# Designing a minibinder against a universal stress protein

The target is a universal stress protein: MLVYKNILIAVDGSSEAEWAFNKAVEVAKRNNATLSIINVIDTRSYASVEAYDRSISERATQFAESLLDGYKRVAQSRGVSNVDTLIEYGSPKTIIPKKIAQKLGADLIMCGSTGLNAVERFIIGSVSEAIVRHAECDVLVVRTETMPHNFQPEVATKELLEEHKQ

The starting minibinder is: EDEEQARELLEALGLDPEELPKDNPTPYWLVRRIENSRRLFLLESDGEVHVYDDDDVEFPAAN

This is the structural model for those sequences.
Amino acid sequence: MLVYKNILIAVDGSSEAEWAFNKAVEVAKRNNATLSIINVIDTRSYASVEAYDRSISERATQFAESLLDGYKRVAQSRGVSNVDTLIEYGSPKTIIPKKIAQKLGADLIMCGSTGLNAVERFIIGSVSEAIVRHAECDVLVVRTETMPHNFQPEVATKELLEEHKQ
Amino acid sequence: EDEEQARELLEALGLDPEELPKDNPTPYWLVRRIENSRRLFLLESDGEVHVYDDDDVEFPAAN
């Protein structure tokens, strides 16, 4: 079924985001859609930095580039023919569902959740919640209940994450 | 009808409610905002449709 043409997936290096990315690849293939993979560098999350200095921004950009290169390679190797990557700076809560989704004409945004097992409630991260509440297009939330406890990320490996902790 | 639209969306997402275990919670939420309102159409992967006011859906911070 060819329903969605422009899919936007937000990634941050977490296992939950990569789990959601795996579903995004399958949806993009099923719909022959363009898959746009975005990482938003949240400059407000640097609590110890008062002026968002250049060296911190450069390290965050290097991490985002490495992460997105990995995601793009995996998506292409799995058969997604049209893969784009984007790095944005600012608040992911507004950047993703409003600025970028509208600019790209995204008809589906995909995101992971951080839910742990709440059958009677939805446990969702603050960025994913903002996406659900503010997007004007469809949002597919991939819940953590589907992620195996032993899930081993292929892109956001422990080595990649350790390289950028410093 | 509405069921046909929900089925088409589930098929486009590769979500087959007949293949999901009946004793598991639904692993996916497809959310659509209804007519620029504060209400959300939520289609779960088992094919159930819910309509929520924006304020009625609980979104706690991540654990």

Every structure and outcome here is a computed prediction, with no binding measurements behind it.

## 1. What happens with E8D/L30F/E58D/N63Y?

Predicted binding stays about the same, so the starting design remains the current lead. L30, in the binder's first strand, rests against target L140. Phenylalanine keeps that contact and also reaches target D138, suggesting room for a nonpolar ring. The other three positions make no lasting contact before or after.

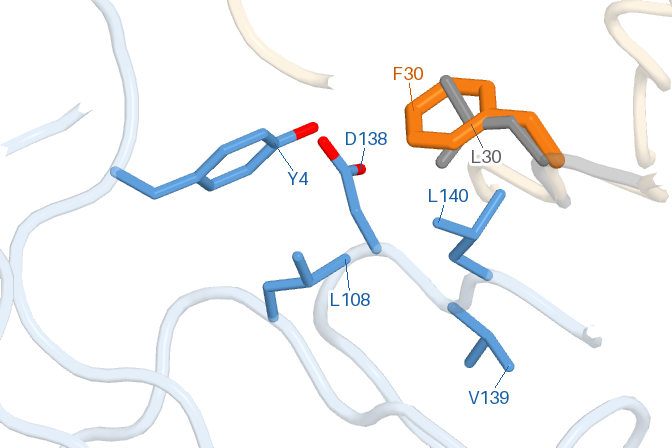
Binder L30F near target D138 and L140, with the old side chain in gray, the new one in orange and target residues in blue. These views use one predicted model apiece and draw its polar contacts as dashes; a bond that most other predictions lack is treated as absent in the text.

## 2. How does E8I/L13T/E58D/N63H fare?

This set also leaves predicted binding essentially unchanged. L13, in the binder's first helix, nestles against target Y4, V27 and L140, while the smaller threonine only grazes them. I8 brushes target V3, and positions 58 and 63 stay uninvolved. New contacts from binder L15 to target L140 and binder D56 to target R133 may offset the looser fit.

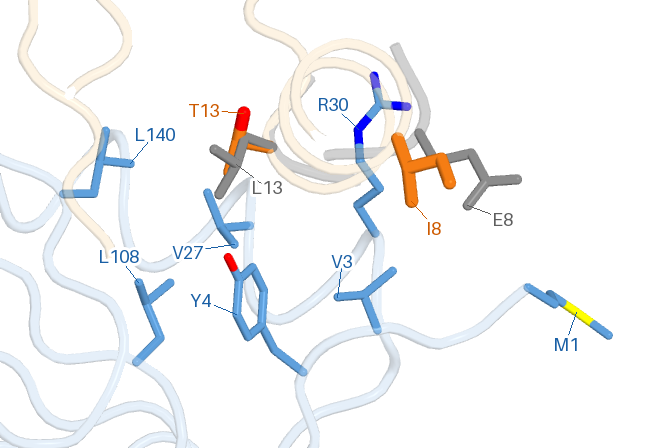
Binder L13T and E8I near target V3, Y4, V27 and L140.

## 3. What is the effect of E11Y/L15K/V31E/A62S?

These substitutions are predicted to diminish binding sharply, and the complex can no longer be modelled reliably. In the lead, binder V31 pairs its backbone with target V139 and leans on V132, so glutamate would put a charge on a nonpolar surface. L15K would likewise set a positive charge beside target K23. Either could hurt, but neither is separated from the other two changes.

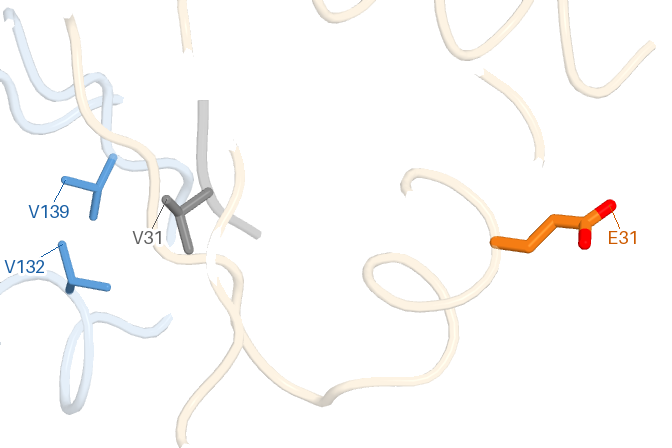
Binder V31E near target V132 and V139, with the variant laid onto the earlier design's pose.

## 4. What does P25Y do?

It makes no real difference to predicted binding and is not kept. P25, in the loop before the binder's first strand, lies against target E145. Tyrosine only skims target R143, E145 and T146, and new contacts elsewhere, with target L2 and I124, bring no net benefit.

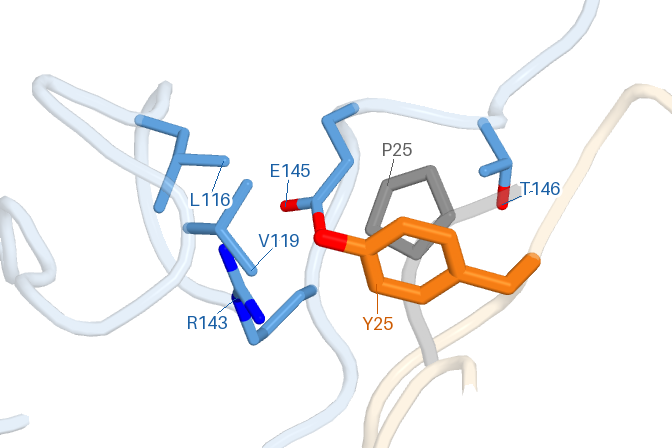
Binder P25Y near target R143, E145 and T146, with the old binder laid onto the new pose.

## 5. What about L30Y?

L30Y is predicted to diminish binding, and the binder's placement becomes uncertain. Leucine here offers a nonpolar surface to target L140. Phenylalanine was tolerated in round 1, albeit alongside other changes, so tyrosine's hydroxyl is a more plausible problem than its ring.

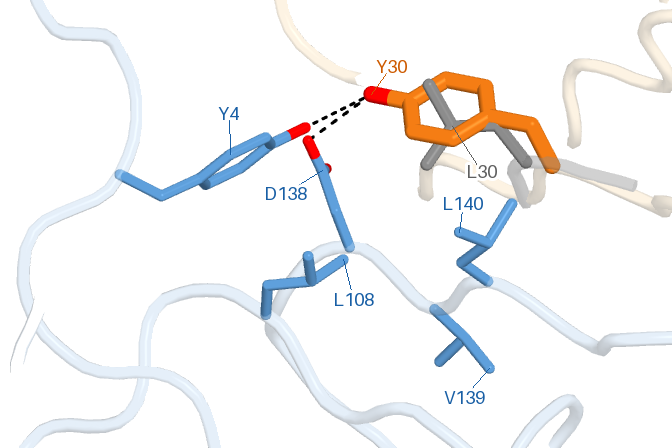
Binder L30Y near target Y4, D138 and L140.

## 6. Where does L15E/W29D/V31L/D54W lead?

Predicted binding is greatly diminished, with no trustworthy structure to inspect. Binder W29 covers target V141 and R143, and aspartate would replace that broad surface with a small charge. The set also alters the side chains facing target K23 and V132 and removes binder D54's salt bridge to target R133. Any of these could contribute.

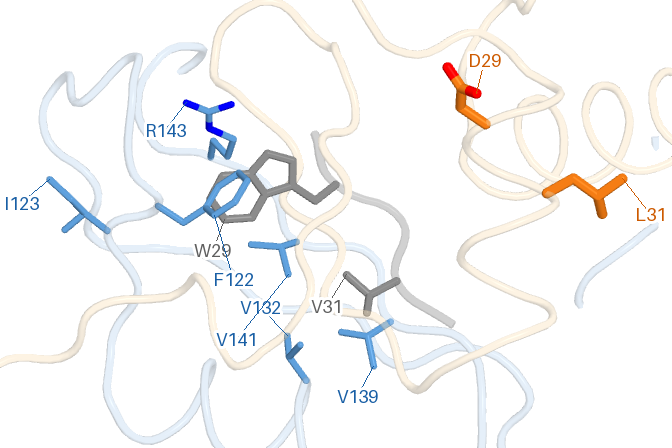
Binder W29D and V31L near target V132, V139, V141 and R143, with the variant laid onto the earlier design's pose.

## 7. How does the design respond to R32H/V49L?

The pair is predicted to boost binding and becomes the current lead. In the binder's first strand, R32 forms a salt bridge with target D138. Histidine stays against that aspartate and hydrogen-bonds to it, so a compact polar partner seems sufficient. Position 49, in the third strand, has no sustained target contact with either residue. The contacts alone do not explain the gain.

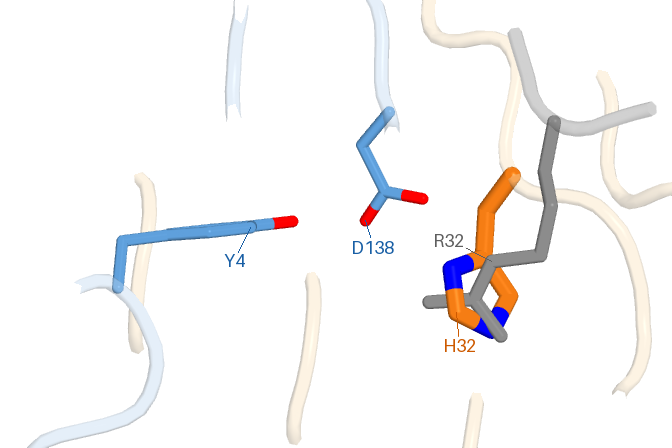
Binder R32H near target Y4 and D138.

## 8. What does P25Y do in this background?

This time it is predicted to diminish binding. Proline now sits against target R143, whereas tyrosine lies against T146 and makes a backbone hydrogen bond to it. Meanwhile, binder T26 loses its hydrogen bond to target R143, and binder P27 loses contact with target T146. Disturbing this approach to the strand may outweigh the contacts gained elsewhere.

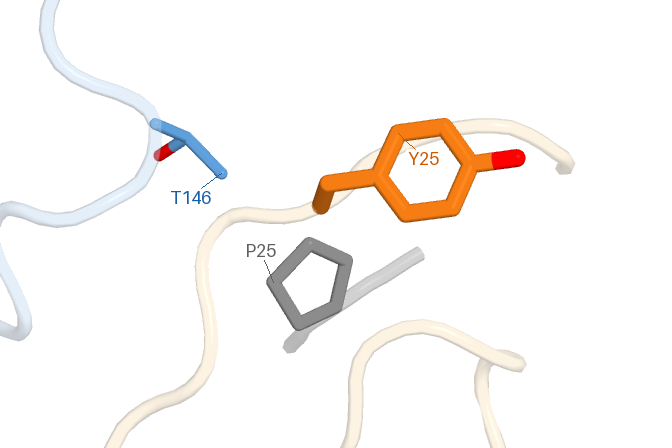
Binder P25Y near target T146, with the old binder laid onto the new pose.

## 9. What comes of L9F/A12L/T26A/Y28K?

The combination is predicted to diminish binding severely, leaving no dependable model of the complex. Binder A12 fits against target V3 and Y4, where leucine could be crowded, especially with a larger neighbor at position 9. Y28K replaces a ring that covers target K23, L140 and V142 with a positive charge. Both are plausible causes, though neither is isolated from the rest.

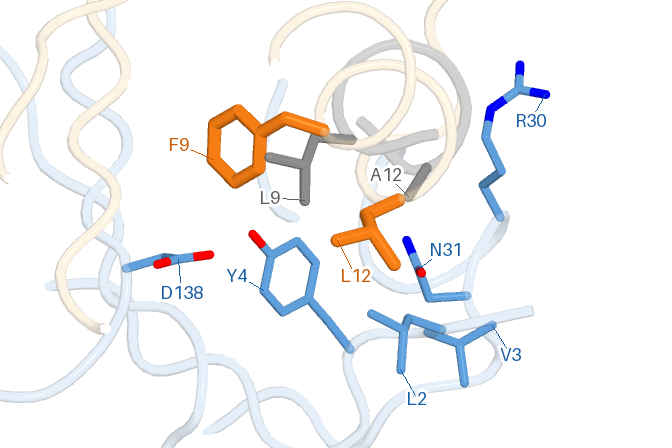
Binder A12L and L9F near target V3, Y4, N31 and D138.

## 10. How about L13F/L30N?

A steep drop in binding is predicted, again without a reliable bound structure. Both binder leucines touch target L140. Phenylalanine may be too large for the space beside target Y4 and V27, while asparagine makes position 30 polar. Their separate effects are unknown.

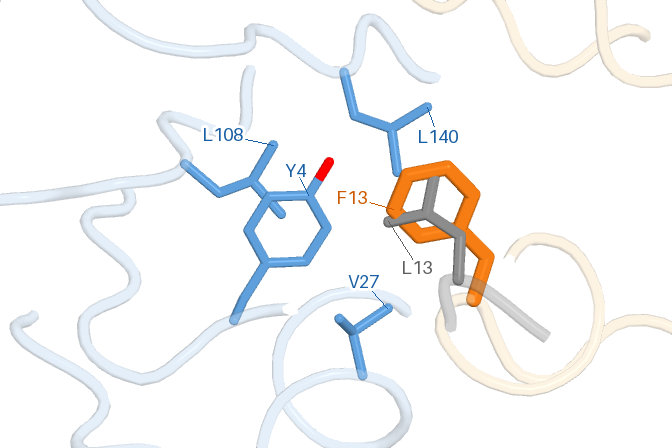
Binder L13F near target Y4, V27 and L140.

## 11. What changes with P27G/W29I/P60R/A61S?

Together these are predicted to boost binding, and all four enter the current lead. In the binder's first strand, G27 and I29 preserve the backbone pairing with target R143 and V141. Isoleucine, well suited to strands, touches target F122 and R143, where tryptophan covered I124, V141 and R143.

In the binder's tail, R60 keeps proline's contact with target I123 and adds backbone hydrogen bonds to F122 and I124. Unlike proline, it has a backbone NH to donate. S61 settles against target S126. A better-anchored tail is a reasonable explanation, but no single substitution can take the credit.

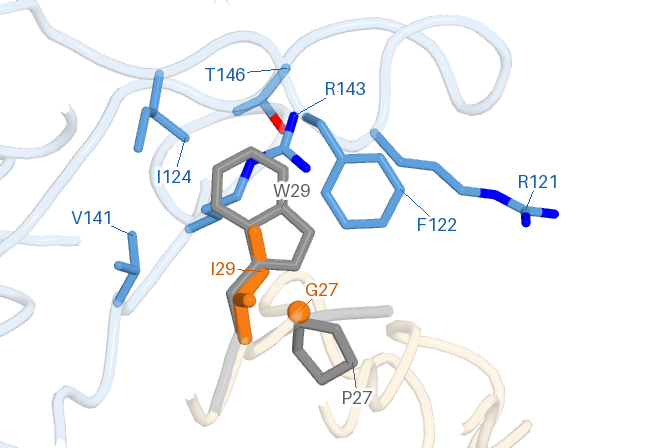
Binder W29I and P27G near target F122, I124, V141, R143 and T146.

## 12. What does A12S/Y28F bring?

These modest changes are predicted to diminish binding. Binder S12 retains alanine's contacts with target V3 and N31 and adds M1, while F28 touches the same target residues as tyrosine did. Binder P25, however, loses its contacts with target W19, T144 and P148, gaining a hydrogen bond to T146. That loop shift may matter, but the local contacts offer no clear cause.

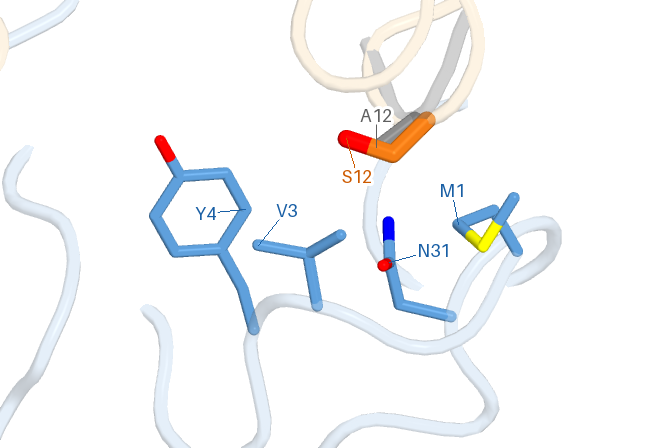
Binder A12S near target M1, V3, Y4 and N31.

## 13. How does H50S/D54F turn out?

Binding is predicted to get a boost, making this the current lead. Binder D54 no longer holds the salt bridge it had at the start, and phenylalanine gives its loop a nonpolar contact with target V132. H50, in the third strand, only brushed target R121, and serine lets go of it. Binder R38, L40 and F59 also gain contacts with target R133, F122 and E129, respectively. Covering V132 may help, although the two substitutions are only tested together.

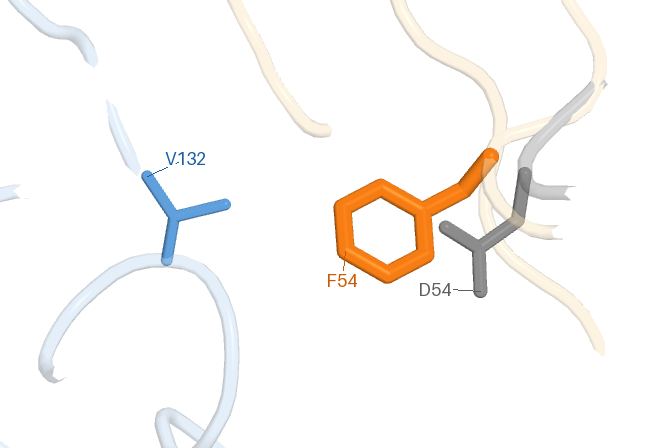
Binder D54F beside target V132.

## 14. What follows from V57G/E58K?

The two substitutions are predicted to diminish binding. In the binder's tail, V57 rests on target F122 and E58 grazes it, but neither replacement stays in touch. Binder F54 also loses target V132, and binder F59 loses target I124 and E129. Glycine's flexibility and missing side chain could loosen this whole stretch, though the charge reversal may contribute.

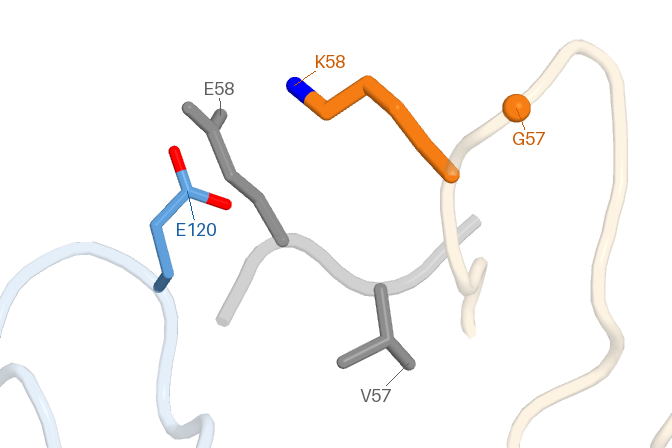
Binder V57G and E58K with target E120, with the old binder laid onto the new pose.

## 15. What is the result of L30I?

This single substitution is predicted to boost binding and is carried into the current lead. Isoleucine actually touches target L140 more lightly than leucine does, and just brushes V139. In the binder's helix, L9 gains contact with target L2, and A12 trades target V3 for L2 and Y4. The branched side chain may favor the strand's shape and let the helix settle, while keeping position 30 nonpolar.

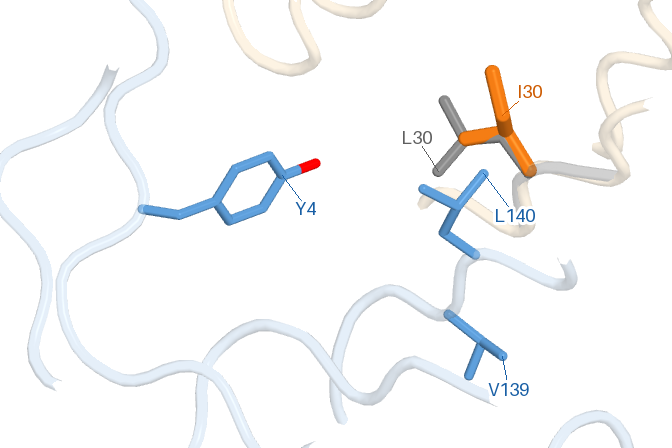
Binder L30I near target Y4, V139 and L140.

## 16. How does A12H play out?

Histidine here is predicted to diminish binding, despite a new hydrogen bond to the backbone of target L2. It reaches target M1 but gives up alanine's contact with Y4, and neighboring binder L13 loses target L140, although binder I30 gains it. The larger side chain may displace the helix. Along with rounds 9 and 12, this suggests a preference for something small and nonpolar.

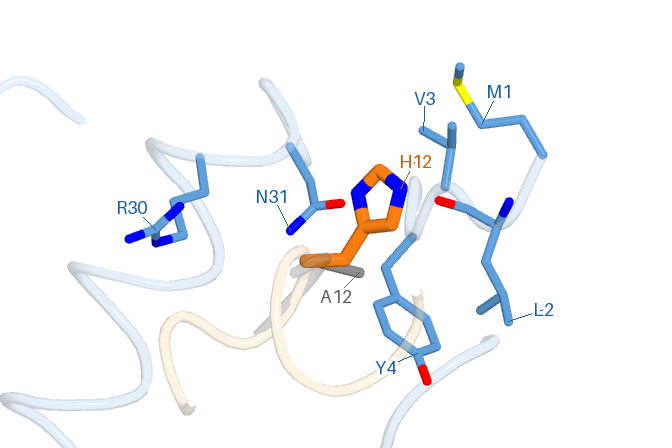
Binder A12H near target M1, L2, Y4 and N31.

## 17. What happens with P25Y/V31Q?

The model predicts diminished binding. Binder Y25 hydrogen-bonds to target T144 and E145, where proline made only glancing contacts. Binder Q31 keeps valine's backbone pairing with target V139, and also touches V132 and hydrogen-bonds to its backbone. Yet binder L40 loses target F122. The extra bonds may not repay the cost of burying polar groups, and P25Y has already been unfavorable alone in round 8.

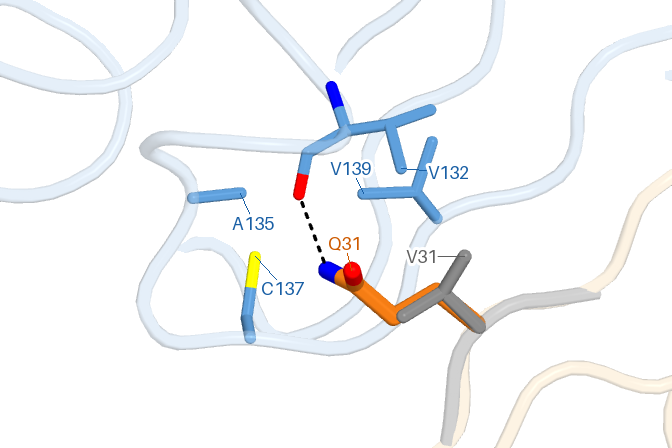
Binder V31Q near target V132, A135, C137 and V139.

## 18. And N24G/V31Q?

This pairing is also predicted to diminish binding. Binder N24, in the loop before the first strand, lies against target W19, a contact glycine cannot hold. Q31 makes the same bonds as in round 17, binder L40 again loses target F122, and binder Y28 loses target K23. The repeated pattern casts suspicion on glutamine, though it is never tested alone.

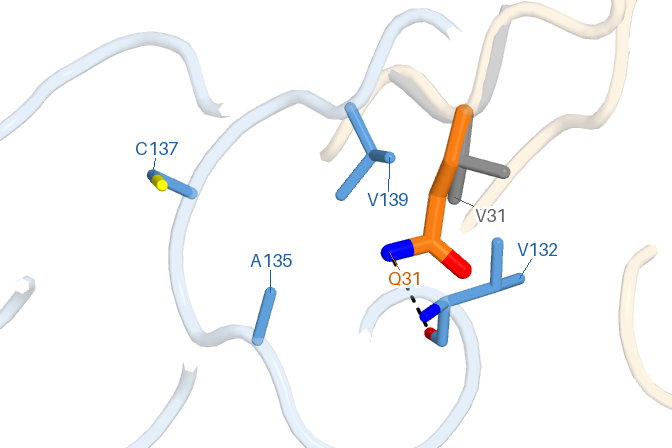
Binder V31Q with target V132, A135, C137 and V139 around it.

## What does this target want from a binder?

The best design overall comes from round 15 and carries P27G/W29I/L30I/R32H/V49L/H50S/D54F/P60R/A61S. It has a confidently modelled interface and is predicted to bind far better than the start.

Its sequence is: EDEEQARELLEALGLDPEELPKDNPTGYIIVHRIENSRRLFLLESDGELSVYDFDDVEFRSAN

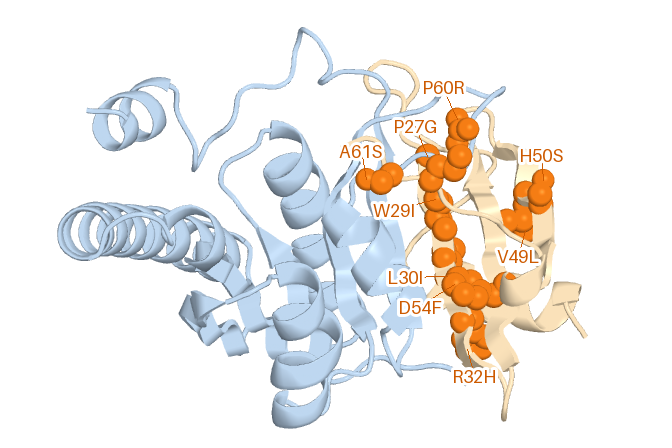
The final complex, with the target in pale blue, the binder in pale orange and side chains that differ from the start as orange spheres.

The predictions favor a binder strand that pairs with the target's own, through backbone hydrogen bonds from binder positions 27, 29 and 31 to target R143, V141 and V139. Branched nonpolar residues suit binder positions 29 to 31. Binder Y28 supplies a ring over target L140 and V142, and H32 a polar partner for target D138.

On one side, the binder's helix does best with a small alanine at 12, against target L2 and Y4, and keeps leucine at 13, against target Y4, V27 and L140. On the other, nonpolar binder residues L40, F54, V57 and F59 cover the patch formed by target F122, I124 and V132. A backbone NH at binder position 60 appears to help secure the tail.

The predictions argue against bulk at binder position 12, tyrosine at 25 and polar groups at 30. With less certainty, since these changes came in combinations, they also disfavor polar side chains at 31, charges at 28 and 29, and glycine at 24 or 57. Extra hydrogen bonds are no guarantee of better predicted binding, especially when nonpolar contacts are lost along the way.